# Reshaping a minibinder against a sulfur carrier subunit

The target is the molybdopterin synthase sulfur carrier subunit from a Pseudomonadota bacterium. The site mixes nonpolar strand and loop residues with charged side chains and exposed backbone groups, so a binder has to cover greasy surface without leaving nearby polar groups unpaired. All structures and outcomes here come from structure prediction, and real binding may differ.

Target sequence: MMGKVNVRFFANLKDLAGTDSLDFEIKDNMTVKEFVSKLLNELPALKAMMEQRRVFISINQEMAQNDDIIKDGDEIGLLPPFSGG

Starting binder, 74 residues: SRAEFDALREPFRAYVREGGFSEDFIAELMDVYDQQSSNEELIAAIRENFPEEYADLAAQYRLLVYQYRKAAAQ

Here is the predicted structure of the unmutated complex.
């Protein structure tokens, strides 16, 4: 069974993604880790940045862990790492 | 808590700057921050005063709270 999520890019990630948001097809029991891997293969500029720095994931405005399961209709937020001032 | 809110002021300011917001905007944002006494009040004030930037600012602040609490639990 296939579902769909809305992916939102926050802060300067919008420039790397070329958009504020996009719809992304998901499969049953897809983990955050699997989702990120698949998403980044479609977004080379963002993937290149992540070779050096971690991107943080939220599900419905709550911070998520790699093993969390993504569900049809979820809003997935991507946030840049904070490097400290 | 109030200690948490106070501790996140400078990290939030720095993170918003890293996100590409102008120094004039950041100054205005931090004036609003200084009128609040809790995370909840800040989020509400951002929504009221900066509706176009709210989604970005709220997401950034929530990440900082998450990281602060995770560090405190270690």
């Amino acid at each position: 069974m296939m579902g769909k999520v809305n992916v939102r890019f926050f802060a300067n990630l919008k420039d790397l993604a070329g958009t504020d948001s996009l719809d992304f097809e998901i499969k049953d029991n897809m983990t955050v880790k699997e989702f990120v891997s698949k998403l980044l293969n479609e977004l080379p500029a963002l993937k290149a940045m992540m070779e050096q720095r971690r991107v943080f994931i939220s599900i419905n405005q709550e911070m998520a862990q790699n093993d969390d399961i993504i569900k049809d209709g979820d809003e997935i937020g991507l946030l840049p790492p904070f490097s400290g001032g | 808590s109030r200690a948490e809110f106070d501790a996140l002021r400078e990290p939030f300011r720095a993170y918003v700057r890293e996100g590409g917001f102008s120094e004039d905007f950041i100054a205005e944002l931090m004036d609003v921050y200084d009128q609040q006494s809790s995370n909840e009040e800040l989020i509400a004030a951002i929504r009221e005063n900066f509706p176009e930037e709210y989604a970005d600012l709220a997401a950034q602040y929530r990440l900082l709270v998450y990281q602060y609490r995770k560090a405190a639990a270690q």

In the starting model, binder helix 1 lies along target P80, F82 and S83. Binder helix 4 covers target F10, F56, M63 and L79, and its D56 forms a salt bridge with target K14. Every substitution is in the binder and is compared with the running best.

## Step 1: E18F+L63K+L64R

E18F+L63K+L64R ranks far lower than the starting design. Binder E18 originally hydrogen bonds to target S83, while the two leucines cover target F56, M63, L79 and F82. The variant cannot be placed reliably. Putting charges against nonpolar surface is a plausible cause, though the substitutions are not separated.

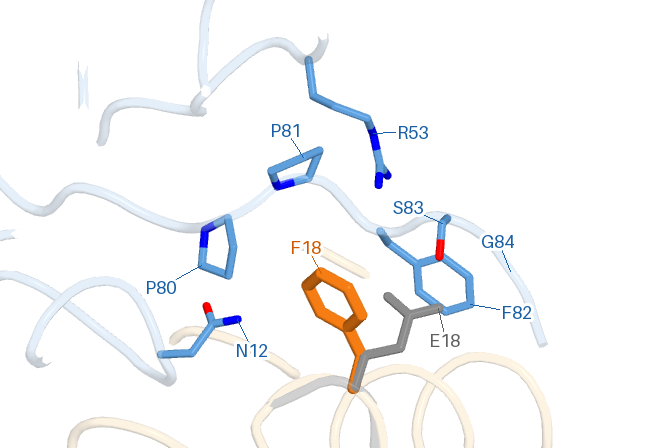
E18F is laid onto the earlier pose, with the old side chain gray, the new one orange and target residues, including P81, F82 and S83, blue. Dashes in these pictures mark polar contacts in a single prediction; the text follows the consensus of the predictions, so the two can differ.

## Step 2: R62G+Y66Q

R62G+Y66Q is predicted to weaken binding greatly. Beforehand, binder R62 grazes target Q61, and binder Y66 rests on target M63 and hydrogen bonds to target Q65. No dependable pose emerges afterward. Glycine may destabilize helix 4, compounding any cost of losing the ring.

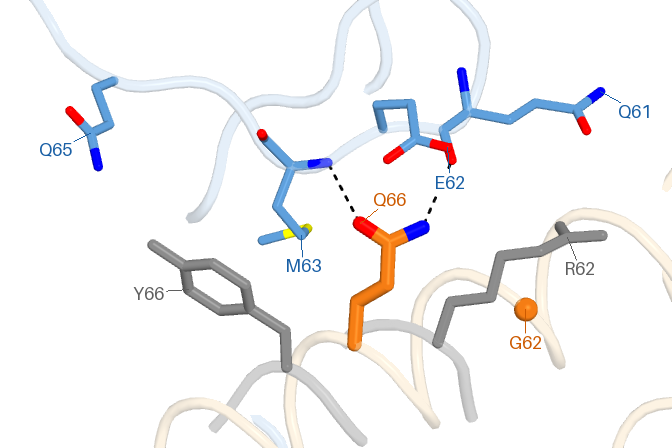
R62G+Y66Q is shown beside target Q61, E62, M63 and Q65.

## Step 3: P11I+Y66R

P11I+Y66R scores far below the starting design. It replaces the proline that meets target F82 and the tyrosine that meets target M63 and Q65. The new arrangement is too uncertain to show what either replacement does.

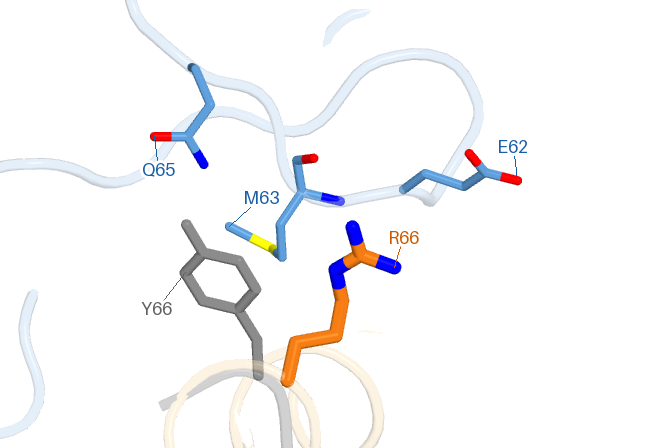
Y66R is overlaid on the earlier pose near target E62, M63 and Q65.

## Step 4: Y66R

Y66R alone ranks lower, so the starting design remains the running best. The pose is again unresolved, which suggests that in this background arginine does not make up for the tyrosine's contacts with target M63 and Q65.

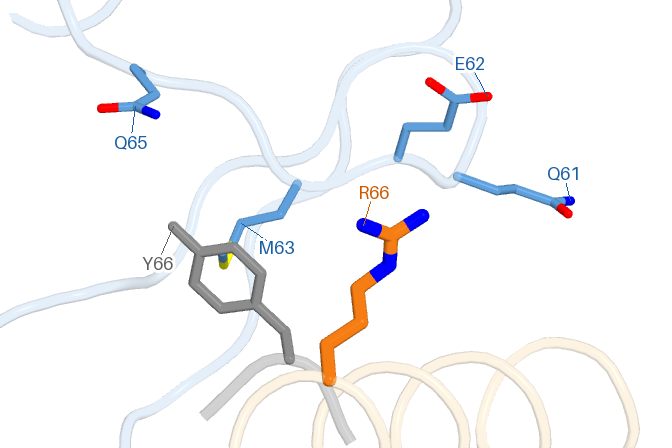
Y66R appears with target Q61, E62, M63 and Q65.

## Step 5: Q60M+Y66R

With Q60M+Y66R, predicted binding is stronger, and the pair is carried forward. Binder M60, like the glutamine before it, only brushes target A11 and L79, and binder R66 hardly reaches target M63. Elsewhere, binder L63 and Q67 gain contact with target F82, while binder E18 loses its hydrogen bond to the target S83 backbone.

Comparison with step 4 credits Q60M when R66 is present. Methionine may suit the nonpolar surroundings better than an amide, but its own faint contacts do not explain the gain.

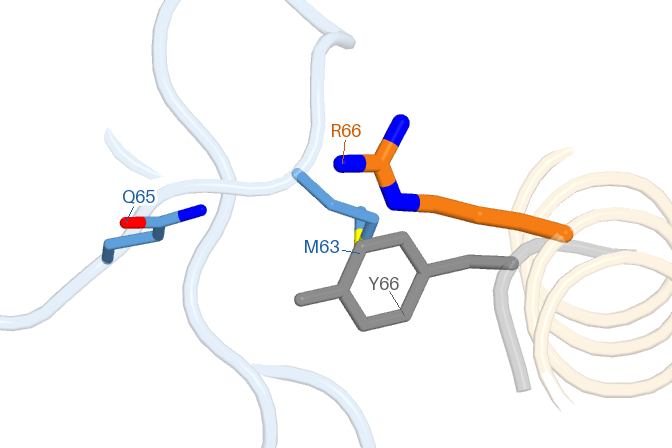
Y66R is drawn with target M63 and Q65.

## Step 6: A14D+A55D

A14D+A55D ranks higher and becomes the running best. Binder position 14 has no persistent target contact on either side of this step. Binder A55 only skims target R8 and F10, whereas D55 forms a salt bridge with that arginine. The charge pair is a reasonable explanation, although neither substitution is tested alone.

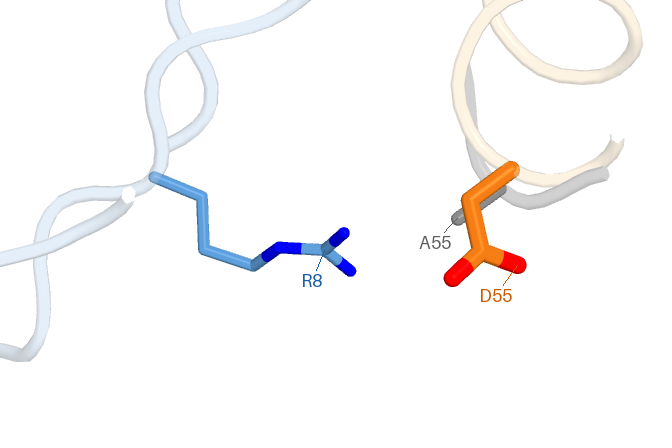
A55D is shown with target R8.

## Step 7: D55M+M60V+L63Y

D55M+M60V+L63Y is predicted to impair binding severely. It removes the acid paired with target R8, the methionine near target A11 and L79, and the leucine against target F56, M63, L79 and F82. With no reliable pose, the cause stays open. Valine's poor fit to helices and burial of the tyrosine hydroxyl are both candidates.

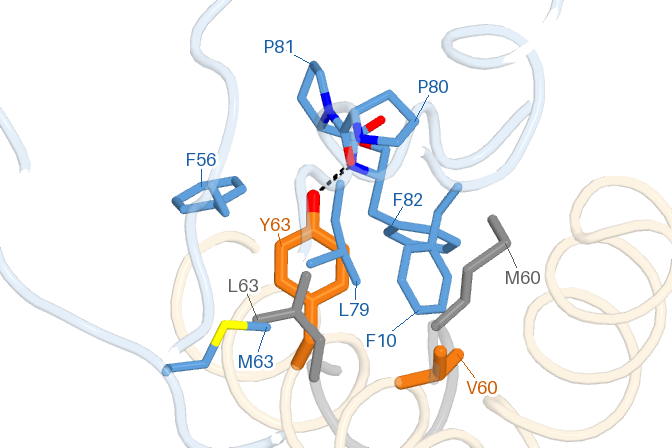
M60V+L63Y is shown among target F10, F56, M63, L79 and F82.

## Step 8: G19F

G19F scores far below the running best. Binder G19 makes a backbone-to-backbone hydrogen bond with target N12, and the phenylalanine variant has no trustworthy placement. Such a close approach of two main chains probably leaves little room for a side chain.

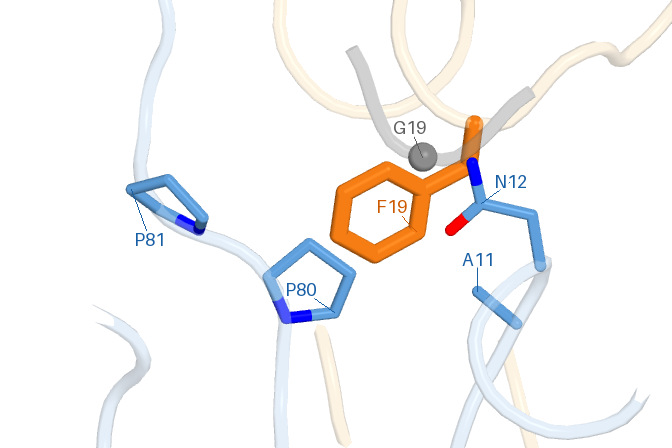
G19F appears beside target A11, N12, P80 and P81.

## Step 9: A59K+Q67H

Predicted binding is much weaker with A59K+Q67H. Binder K59 keeps the alanine's contact with target F10 and adds target Q61 and L79, while binder position 67 stays on target F82. Binder E18 gains contacts with target R54 and P81, but binder D55 loses its salt bridge to target R8, and binder D56 no longer packs against target A11. The lysine may wedge this end of helix 4 away while burying a charge, so added contacts need not mean a better fit.

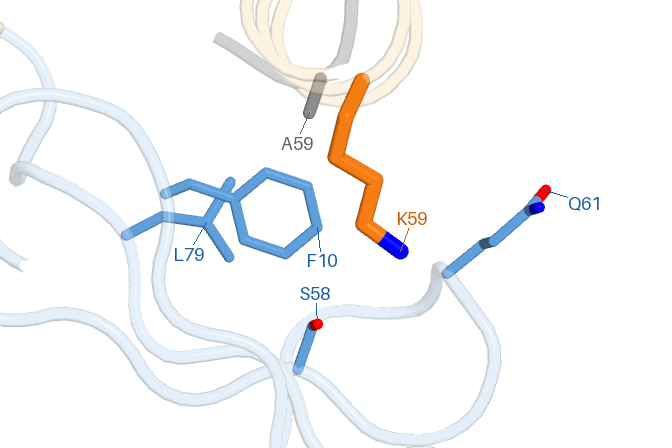
A59K is drawn with target F10, S58, Q61 and L79.

## Step 10: E18K+F21R+D55E

E18K+F21R+D55E ranks far lower. In the running best, the binder E18 backbone hydrogen bonds to target N12, binder F21 lightly touches target A11, and binder D55 pairs with target R8. The variant's position is uncertain. The added positive charges may be repelled by basic target residues, or losing the phenylalanine may disturb the binder's fold.

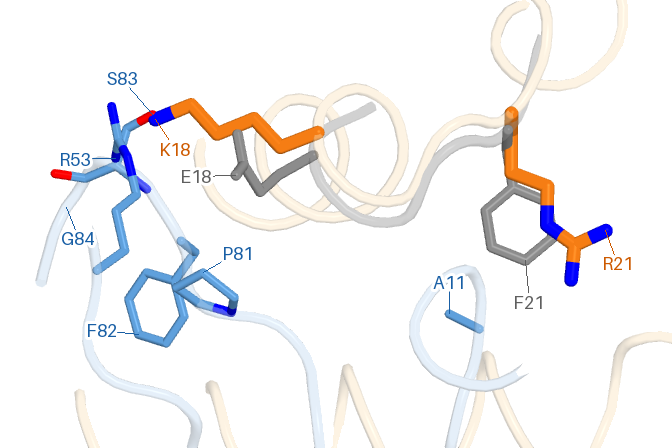
E18K+F21R is laid onto the earlier pose near target A11, R53, P81 and F82.

## Step 11: Y15M

Y15M is predicted to strengthen binding and is kept. Methionine retains the tyrosine's packing against target P80 and F82 but gives up contact with target P81 and a hydrogen bond to the target P80 backbone. Binder E18 now meets target P81 and forms a salt bridge with target R54, and binder M60 reaches target P80.

The slimmer, flexible side chain may let its neighbors settle around this loop. That apparently outweighs two further losses, binder D55's bridge to target R8 and binder L63's contact with target F56.

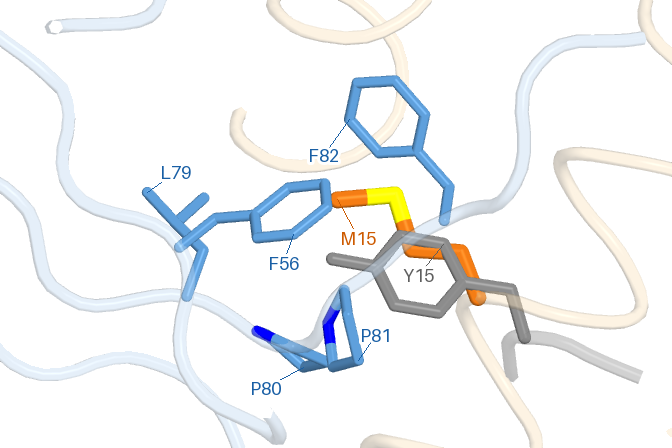
Y15M is shown with target F56, L79, P80, P81 and F82.

## Step 12: E10D+P11I+L42F

E10D+P11I+L42F scores above the running best, and all three substitutions are carried forward. Binder positions 10 and 42 make no lasting target contact before or after, and binder I11, like the proline, only grazes target F82 and S83. Binder L63 gains contact with target S58. These small changes do not clearly account for the result.

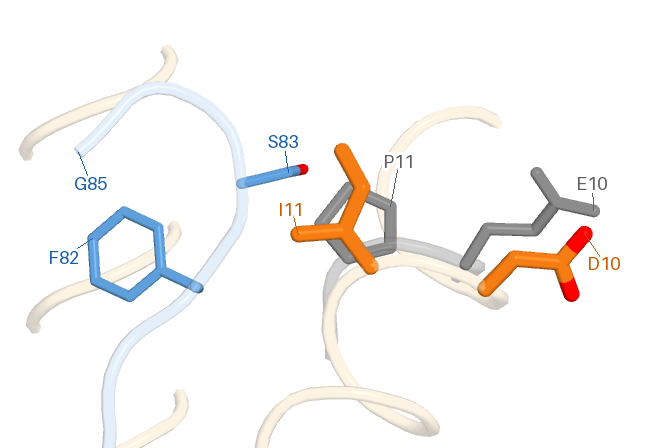
E10D+P11I appears with target F82, S83 and G85.

## Step 13: R66Y

R66Y, which restores the starting residue, ranks lower. Binder R66 by now hydrogen bonds to both the backbone and side chain of target Q61. Tyrosine trades these for packing and a hydrogen bond with target E62, without recovering its original partners. Read alongside step 4, this suggests that the preferred residue depends on how the rest of the binder seats helix 4.

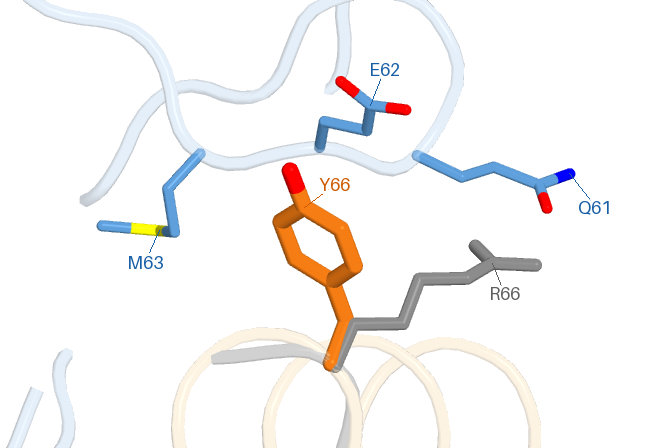
R66Y is drawn beside target Q61, E62 and M63.

## Step 14: Q36T+L63F

Q36T+L63F leaves predicted binding about the same and is not kept. Binder position 36 stays out of steady contact. Binder F63 preserves the leucine's contacts with target S58, E62, M63, L79 and F82 and adds target Q61. Binder I11 settles on target F82, and binder R66 forms a salt bridge with target E62. The site seems to accommodate a ring without rewarding it.

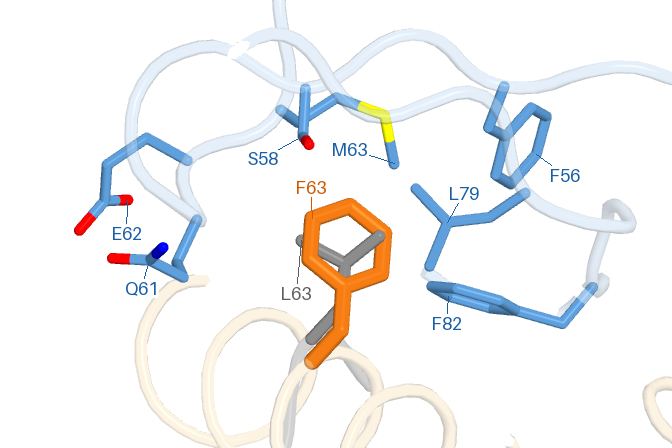
L63F is shown among target S58, Q61, E62, M63, L79 and F82.

## Step 15: G19S+L63R

G19S+L63R is predicted to weaken binding sharply. It replaces both the glycine that hydrogen bonds to target N12 and the leucine covering target M63, L79 and F82, and no credible pose results. Crowding at the first position and buried charge at the second would echo steps 8 and 1, and either could be responsible.

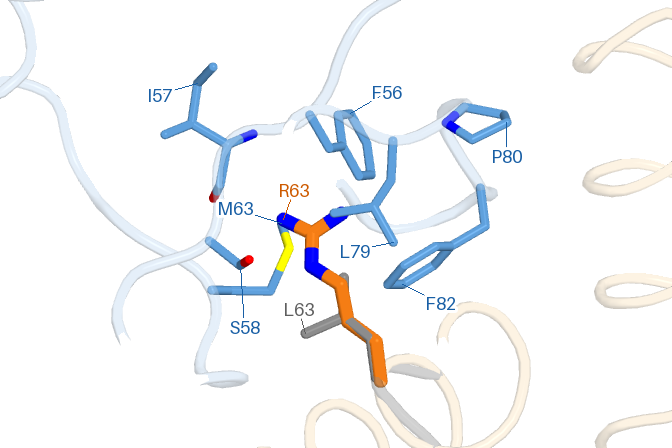
L63R is overlaid on the earlier pose among target F56, S58, M63, L79 and F82.

## Step 16: A59P+Y61F

A59P+Y61F scores about level with the running best and is set aside. Binder P59 meets target F10 as alanine does, and binder position 61 makes no stable contact with either side chain. Binder R66 exchanges a hydrogen bond to target Q61 for a salt bridge with target E62, and binder D56 loses its packing against target F10. Proline often disrupts helices, but its compact, nonpolar shape may compensate here.

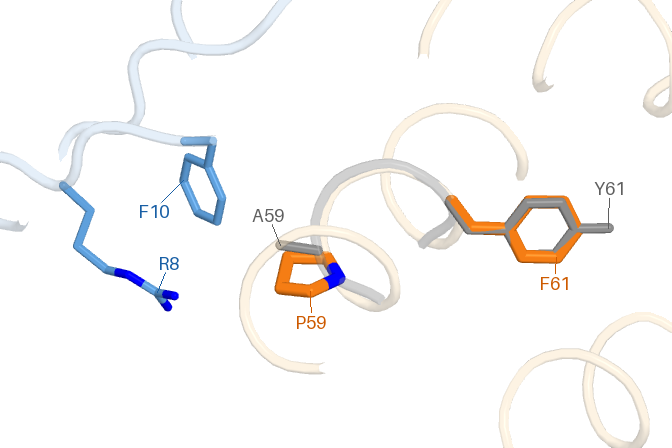
A59P+Y61F appears with target R8 and F10.

## Step 17: D55K+L63I

With D55K+L63I, the ranking is essentially unchanged, and the running best stands. Binder D55 only brushes target F10, whereas K55 hydrogen bonds through its backbone to target R8. Binder I63 keeps target M63 and L79 and adds target Q61, but releases target S58, E62 and F82. Binder M60 gains target F10, and binder R66 loses a hydrogen bond to target Q61. Binder D56 picks up a salt bridge with target R8, which may help offset the charge reversal beside it.

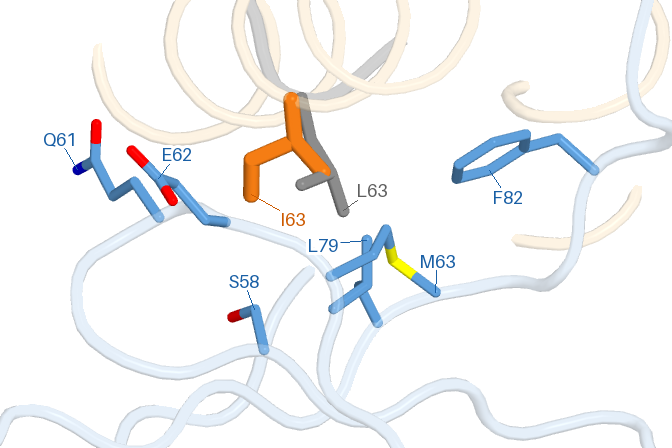
L63I is drawn with target S58, Q61, E62, M63, L79 and F82.

## The resulting design: E10D+P11I+A14D+Y15M+L42F+A55D+Q60M+Y66R

The overall best is the design from step 12. It ranks far higher than the start, and its interface is predicted with confidence.

Final sequence: SRAEFDALRDIFRDMVREGGFSEDFIAELMDVYDQQSSNEEFIAAIRENFPEEYDDLAAMYRLLVRQYRKAAAQ

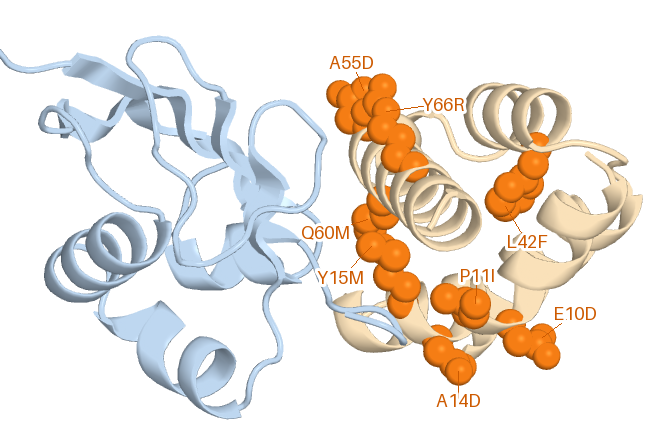
The whole complex shows the target in pale blue and the binder in pale orange, with side chains that differ from the start as orange spheres.

## What this target wants from a binder

The predictions favor a nonpolar center, with binder M15, M60, L63 and L64 covering target L79, P80 and F82, and binder Q67 resting on target M63 and F82. The methionines have the clearest support: M15 outranks tyrosine, and M60 outranks glutamine alongside R66. Binder position 63 appears to accept leucine, isoleucine or phenylalanine, while every combination containing lysine, arginine or tyrosine there ranks far lower.

Small residues are favored where the chains come close. Glycine at binder position 19 allows backbone hydrogen bonding to target N12, and alanine or proline at binder position 59 fits against target F10.

At the rim, the favored design pairs binder E18 with target R54, binder D56 with target K14 and the target A11 backbone, and binder R66 with target Q61. Some of these preferences depend on context: arginine outranks tyrosine at binder position 66 in the later background but not at the start, and the acid at binder position 55 becomes dispensable. The predictions argue against bulk at binder position 19 and, less directly, against charge in the nonpolar center or a long basic side chain at binder position 59.